Editing a nanobody against a Streptomyces protein

The target is a nuclear transport factor 2 family protein from Streptomyces, possibly a single domain of it: MTVEDFSEVTLRRQRVANDAMYAGDPEPFMAMWSRSEDVSLFGAFGPCKTGWPALSEVFRWVGGRFSNGAMRTEFEVVHAGTELAYTVGYERGELSVDGGPVGPVAIRVTQMYRAEEGQWRLIHRHGDFAPVDESPGR

The starting nanobody, numbered sequentially along its chain: EVQLVESGGGQVETGGSLRLSCQASGSTSSIIIAAWFRQRPGKEREFVATINVGSGKTTYGSSVKGRFTISRDNAKSTVYLQMNSLKPEDTAVYYCYAMTRSSDSWGQGTQVTVSS

Here is the predicted structure of the unmutated complex.
Amino acid sequence: MTVEDFSEVTLRRQRVANDAMYAGDPEPFMAMWSRSEDVSLFGAFGPCKTGWPALSEVFRWVGGRFSNGAMRTEFEVVHAGTELAYTVGYERGELSVDGGPVGPVAIRVTQMYRAEEGQWRLIHRHGDFAPVDESPGR
Amino acid sequence: EVQLVESGGGQVETGGSLRLSCQASGSTSSIIIAAWFRQRPGKEREFVATINVGSGKTTYGSSVKGRFTISRDNAKSTVYLQMNSLKPEDTAVYYCYAMTRSSDSWGQGTQVTVSS
Repeated sequence: MTVEDFSEVTLRRQRVANDAMYAGDPEPFMAMWSRSEDVSLFGAFGPCKTGWPALSEVFRWVGGRFSNGAMRTEFEVVHAGTELAYTVGYERGELSVDGGPVGPVAIRVTQMYRAEEGQWRLIHRHGDFAPVDESPGR
Repeated sequence: EVQLVESGGGQVETGGSLRLSCQASGSTSSIIIAAWFRQRPGKEREFVATINVGSGKTTYGSSVKGRFTISRDNAKSTVYLQMNSLKPEDTAVYYCYAMTRSSDSWGQGTQVTVSS
């Protein structure tokens, strides 16, 4: 069984799913996930969970908080092996959270995918808001 | 799987209206969202509107919000895009899109041309 093209198929689906999430609909994003017990999330808005039931509850909660998203999904690193793939990048733009003012949001995102039944399924997401850059020259 | 066929494109004057249709066939009960995208001349394909098939929730791109309305008719397995107050900038090939858990489907596209 061949797996779908990661860059052309999976990442296009990822952009669609992210656009829906930031408009308040988490279901397309959730559809991309493996339903296994070994999935995990380090969420930018706080929750750190493992296992699909817990992740699904978080995604419904956090997605329900979002509205008026004008967000872009940007991939800095894209790598696909035979059984695992990953991206490193950003989800950023403007967003309203909990009906608050629309404002700038920048989330650093790492996602890992596993080949399952001809599709790349999400198995891990790490998102965060970058800390103050303390490196020299910043 | 899901097959999609768009119709309703054509030429219209600035300020006019068109309604696009997208008829779905195959495993239509598995569709999670339906959407419209467009590709303007010389540009990349861009998001226009989505509808969640289960909840009915709709979302819109900022350039079309307030002018375009996405809707569906479950009995006909059809998704519509009502386009009002059309501008020359809306000239594009419009694509229907459907997402299931196991697949993505795209239509072949329908041309919309808005003349000044």

All structures and binding effects here are computed rather than measured.

Problem: The binder's Ser103, in the CDR3 loop, has no steady contact with the target. What does Ser103→Gly do?

Solution: The predicted effect is positive, and this variant becomes the incumbent, the best design so far. Glycine only grazes target Gln119, and binder Lys65 loses a hydrogen bond to target Asn68. Contacts do not explain the gain; backbone freedom may.

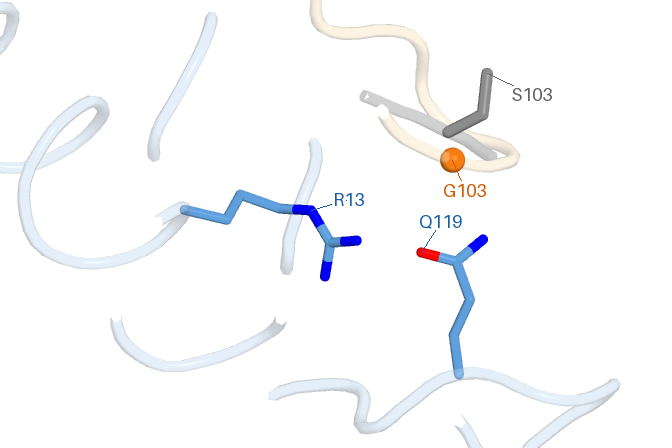
Ser103→Gly near target Arg13 and Gln119, with the old side chain gray, the new orange and target residues blue. Throughout, dashed lines are the polar contacts of just the one model drawn; the discussion ignores those that don't recur across predictions.

Problem: CDR3's Asp104 forms a salt bridge with target Arg13. How does Asp104→Ser fare?

Solution: It is far inferior by the score, with no reliable binding geometry. Neutral serine cannot supply the charge pairing, which probably anchors the loop.

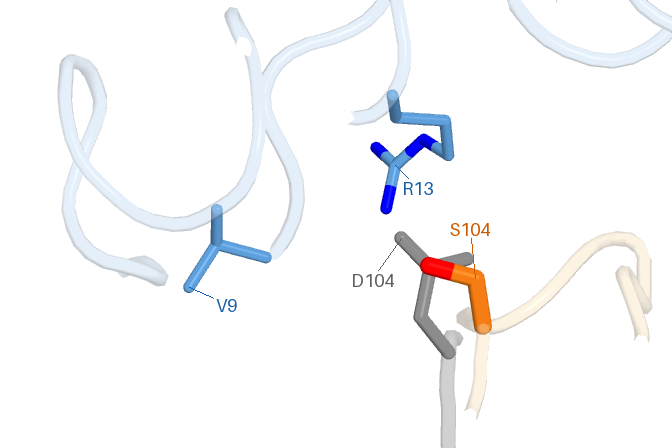
Asp104→Ser with target Val9 and Arg13.

Problem: CDR3's Tyr97 rests against Val16 on a target helix. What follows from Tyr97→Val?

Solution: The edit is predicted to be severely damaging, leaving the binder's placement uncertain. Valine is hydrophobic but may be too small to fill the ring's space.

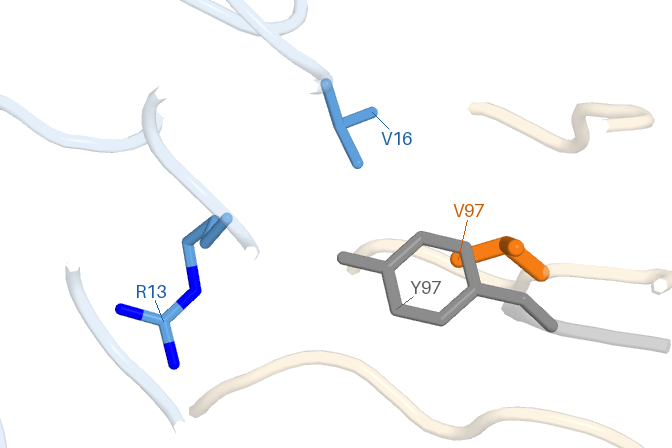
Tyr97→Val with target Arg13 and Val16.

Problem: Met99, in CDR3, lies against target Arg13 and Pro28. What about Met99→Phe?

Solution: This variant is superior by the score and replaces the incumbent. Phenylalanine keeps both contacts and adds target Val16 and Met32, so its broad ring probably fills a hydrophobic patch better. Binder Thr100 gains a backbone hydrogen bond to target Arg13, binder Asp104 nestles against that arginine, and binder Arg45 no longer sits near the like charge of target Arg12.

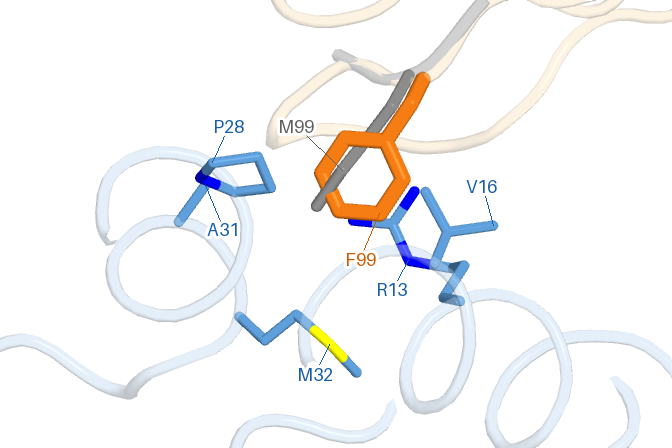
Met99→Phe among target Arg13, Val16, Pro28, Ala31 and Met32.

Problem: CDR3's Arg101 hydrogen-bonds to the backbone of target Ala31 and Trp33, and through its own backbone to target Gln119 and Arg121. It also presses against the like-charged target Arg35 and Arg121. How does Arg101→Leu compare?

Solution: The predicted effect is negative. Leucine merely brushes target Arg13, Ala31 and Gln119. Binder Ile33 and Phe99 gain contacts, but the Asp104 salt bridge goes, as does binder Asn52's hydrogen bond to target Glu27. Arginine's bonds apparently outweigh any repulsion.

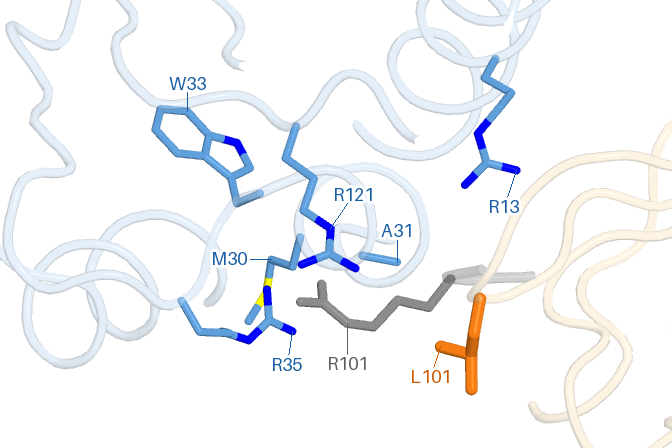
Arg101→Leu with target Arg13, Met30, Ala31, Trp33, Arg35 and Arg121.

Problem: What if Arg101→Ser puts a small polar residue into that same hydrogen-bond network?

Solution: It too is inferior by the score. Serine makes the same faint contacts as leucine, and the Asn52 bond to target Glu27 again disappears, though the salt bridge survives. Both results suggest a need for arginine's reach and hydrogen-bond donors.

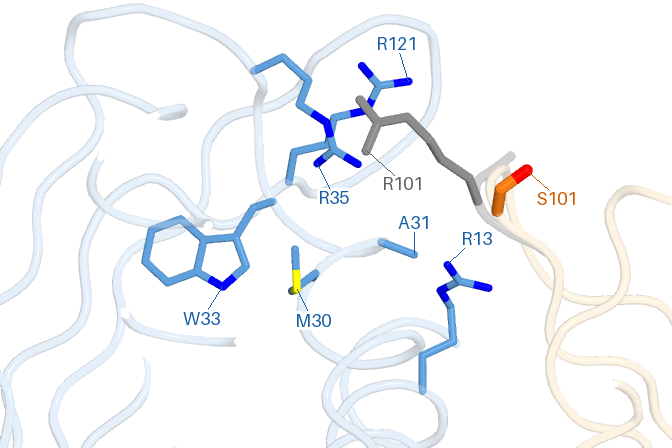
Arg101→Ser with target Arg13, Met30, Ala31, Trp33, Arg35 and Arg121.

Problem: In CDR2, Lys57 leans on the target loop residues Gly24 and Asp25. What does Lys57→Ile bring?

Solution: The edit is predicted to be advantageous and joins the incumbent. Isoleucine meets target Ala23 and Asp25, binder Thr59 gains contact with target Asp19, and binder Tyr97 loosens from target Val16. Lysine had no salt bridge to lose, and a compact, branched side chain may fit better.

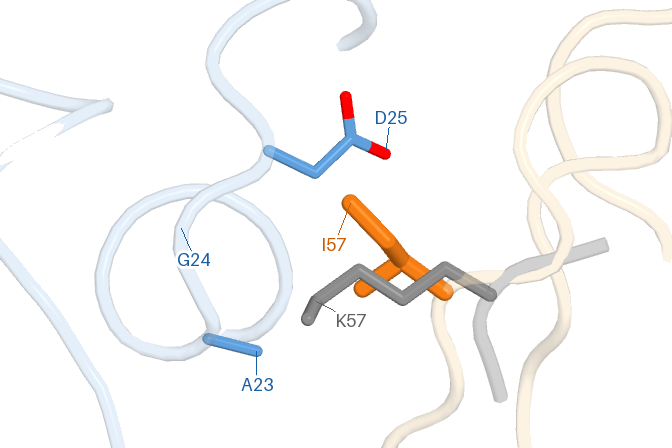
Lys57→Ile beside target Ala23, Gly24 and Asp25.

Problem: CDR1's Ile33 touches target Val16 and Pro28. Does Ile33→Val matter?

Solution: It is predicted to be tolerated, with no clear gain, so Ile33 stays. Valine keeps target Pro28 but loses Val16, suggesting that the latter contact contributes little.

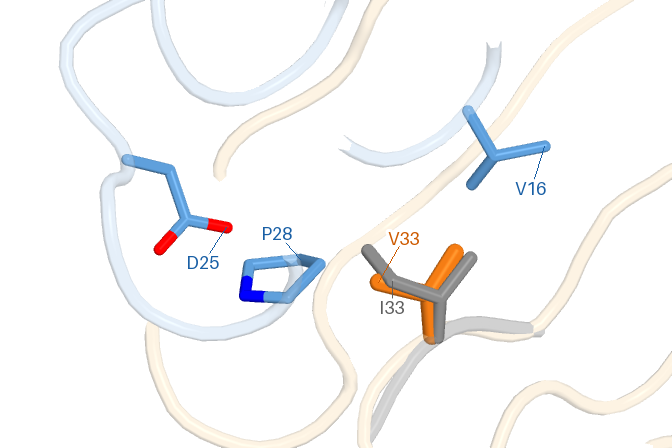
Ile33→Val with target Val16, Asp25 and Pro28.

Problem: Binder Asp104 now both lies against target Arg13 and pairs with its charge. What comes of Asp104→Trp?

Solution: The predicted effect is strongly negative, and no dependable complex emerges. Tryptophan can stack on arginine, but like serine it lacks the negative charge, the likely common cause.

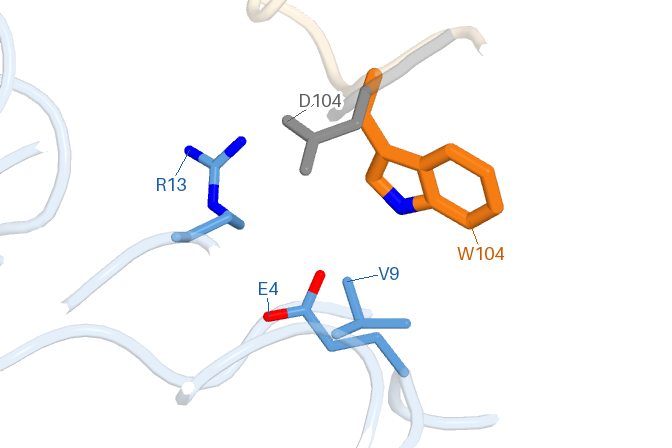
Asp104→Trp overlaid on the incumbent's pose, with target Glu4, Val9 and Arg13.

Problem: Binder Phe99 contacts target Arg13, Val16, Pro28 and Met32. How does Phe99→Pro do?

Solution: By the score it is far inferior, and its docking is uncertain. Proline probably covers too little of the patch and may distort the CDR3 backbone.

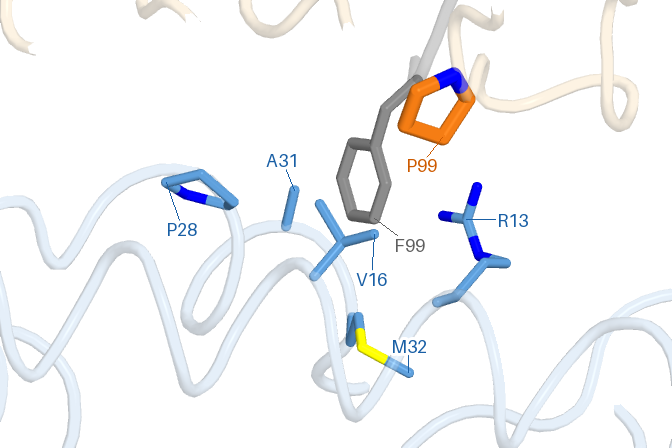
Phe99→Pro overlaid on the incumbent's pose, with target Arg13, Val16, Pro28, Ala31 and Met32.

Problem: Binder Gly103 just skims target Arg13 and Gln119. What is the effect of Gly103→Ala?

Solution: The predicted effect is about neutral, and glycine remains. Alanine lightly touches target Gln119. Since a methyl group is accepted, glycine's flexibility alone seems unlikely to explain its advantage over serine.

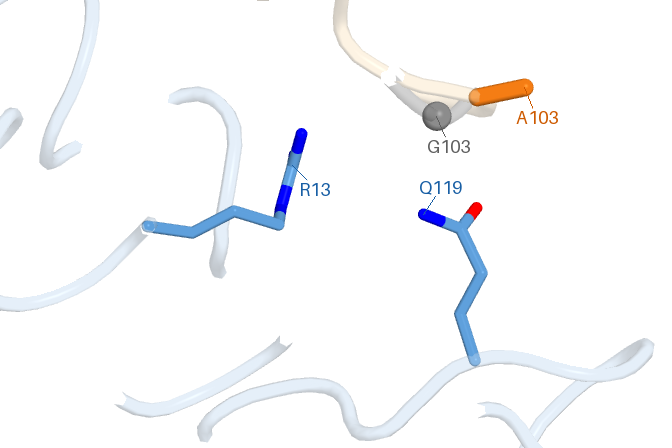
Gly103→Ala near target Arg13 and Gln119.

Problem: Binder Tyr97 now makes only glancing contact with target Arg12, Arg13 and Val16. What happens with Tyr97→His?

Solution: The edit is predicted to be very damaging, yielding no trustworthy arrangement. Such light contacts do not explain this. Tyrosine may support the binder's own structure in a way that neither valine nor a smaller, polar ring can.

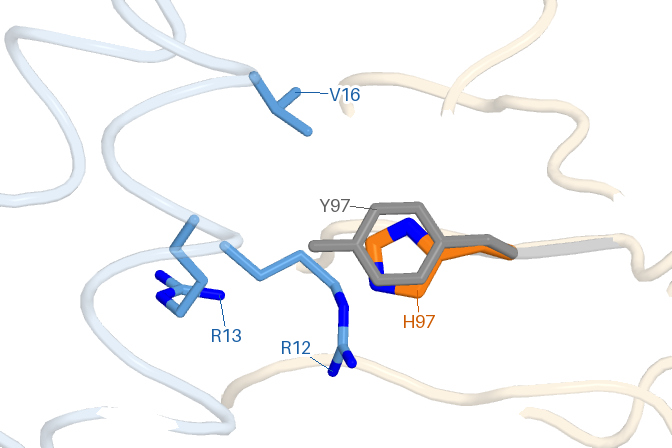
Tyr97→His overlaid on the incumbent's pose, with target Arg12, Arg13 and Val16.

Problem: Binder Ile57 sits against target Ala23 and Asp25. How does Ile57→Thr compare?

Solution: The two are about level by the score, so the incumbent stands. Threonine keeps both contacts, and binder Tyr97 settles against target Arg12. Both side chains branch near the backbone, so shape may matter more than hydrophobicity.

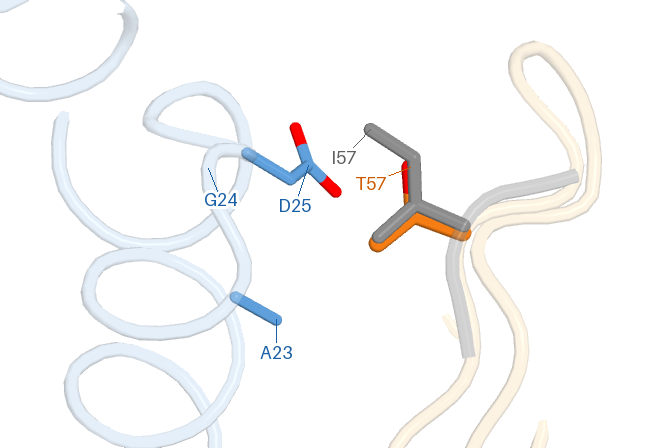
Ile57→Thr beside target Ala23, Gly24 and Asp25.

Problem: CDR1's Ile32 rests on target Glu27 and Pro28, at the start of a helix. What does Ile32→Trp change?

Solution: The predicted effect is sharply negative, with the binder's position unresolved. The bulky indole may not fit where isoleucine does.

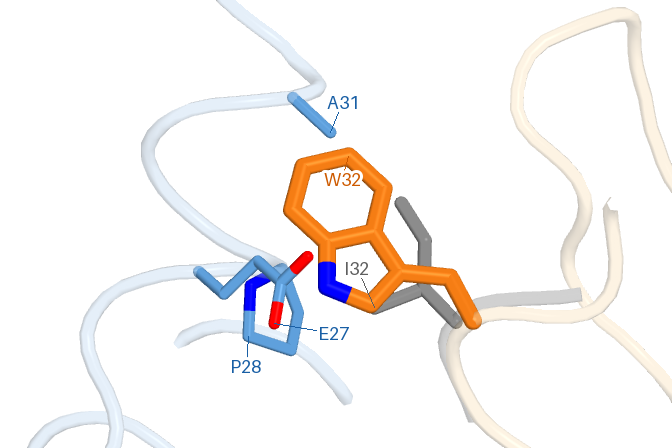
Ile32→Trp overlaid on the incumbent's pose, with target Glu27, Pro28 and Ala31.

Problem: Binder Tyr97 still only brushes target Arg12, Arg13 and Val16. What about Tyr97→Arg?

Solution: This variant is far inferior by the score and cannot be placed reliably. The target's arginines could repel it, but valine and histidine fare similarly, so losing the tyrosine is the likelier shared cause.

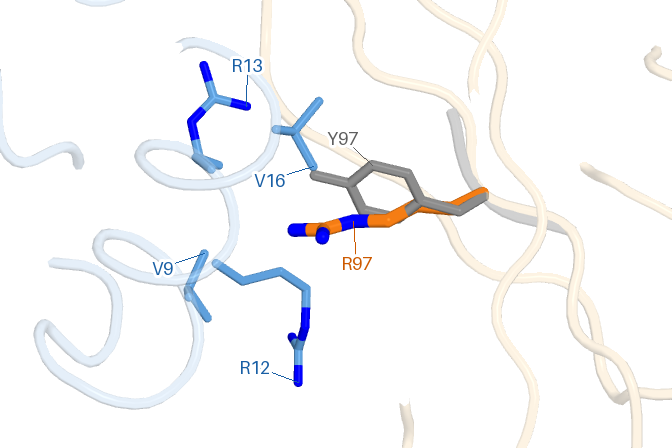
Tyr97→Arg overlaid on the incumbent's pose, with target Val9, Arg12, Arg13 and Val16.

The best design carries Lys57→Ile + Met99→Phe + Ser103→Gly. It is far superior to the start by the score, and its interface is predicted with confidence: EVQLVESGGGQVETGGSLRLSCQASGSTSSIIIAAWFRQRPGKEREFVATINVGSGITTYGSSVKGRFTISRDNAKSTVYLQMNSLKPEDTAVYYCYAFTRSGDSWGQGTQVTVSS

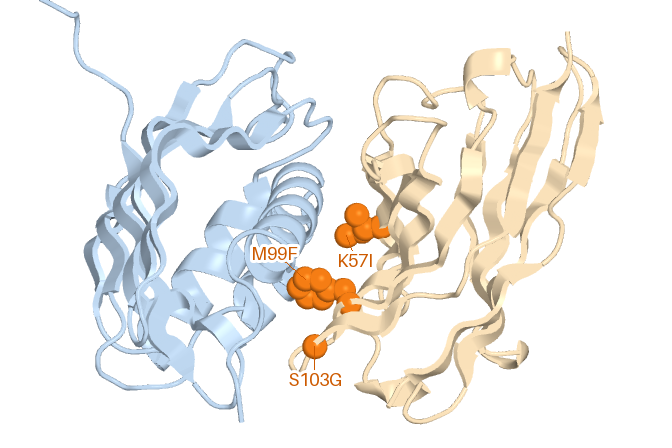
The final complex, with the target pale blue, the binder pale orange and side chains that differ from the start as orange spheres.

Against this target, the predictions favor an interface carried by CDR3: a broad hydrophobic ring at binder position 99 over target Val16, Pro28 and Met32, aspartate at 104 paired with target Arg13, and arginine at 101 reaching the backbone of target Ala31 and Trp33. They also favor keeping Tyr97, despite its light contacts.

Elsewhere on the binder, they prefer glycine or alanine at 103, isoleucine or threonine at 57, and isoleucine or valine at 33. They argue against removing the charge at 104, shortening Arg101, or placing proline at 99 or tryptophan at 32.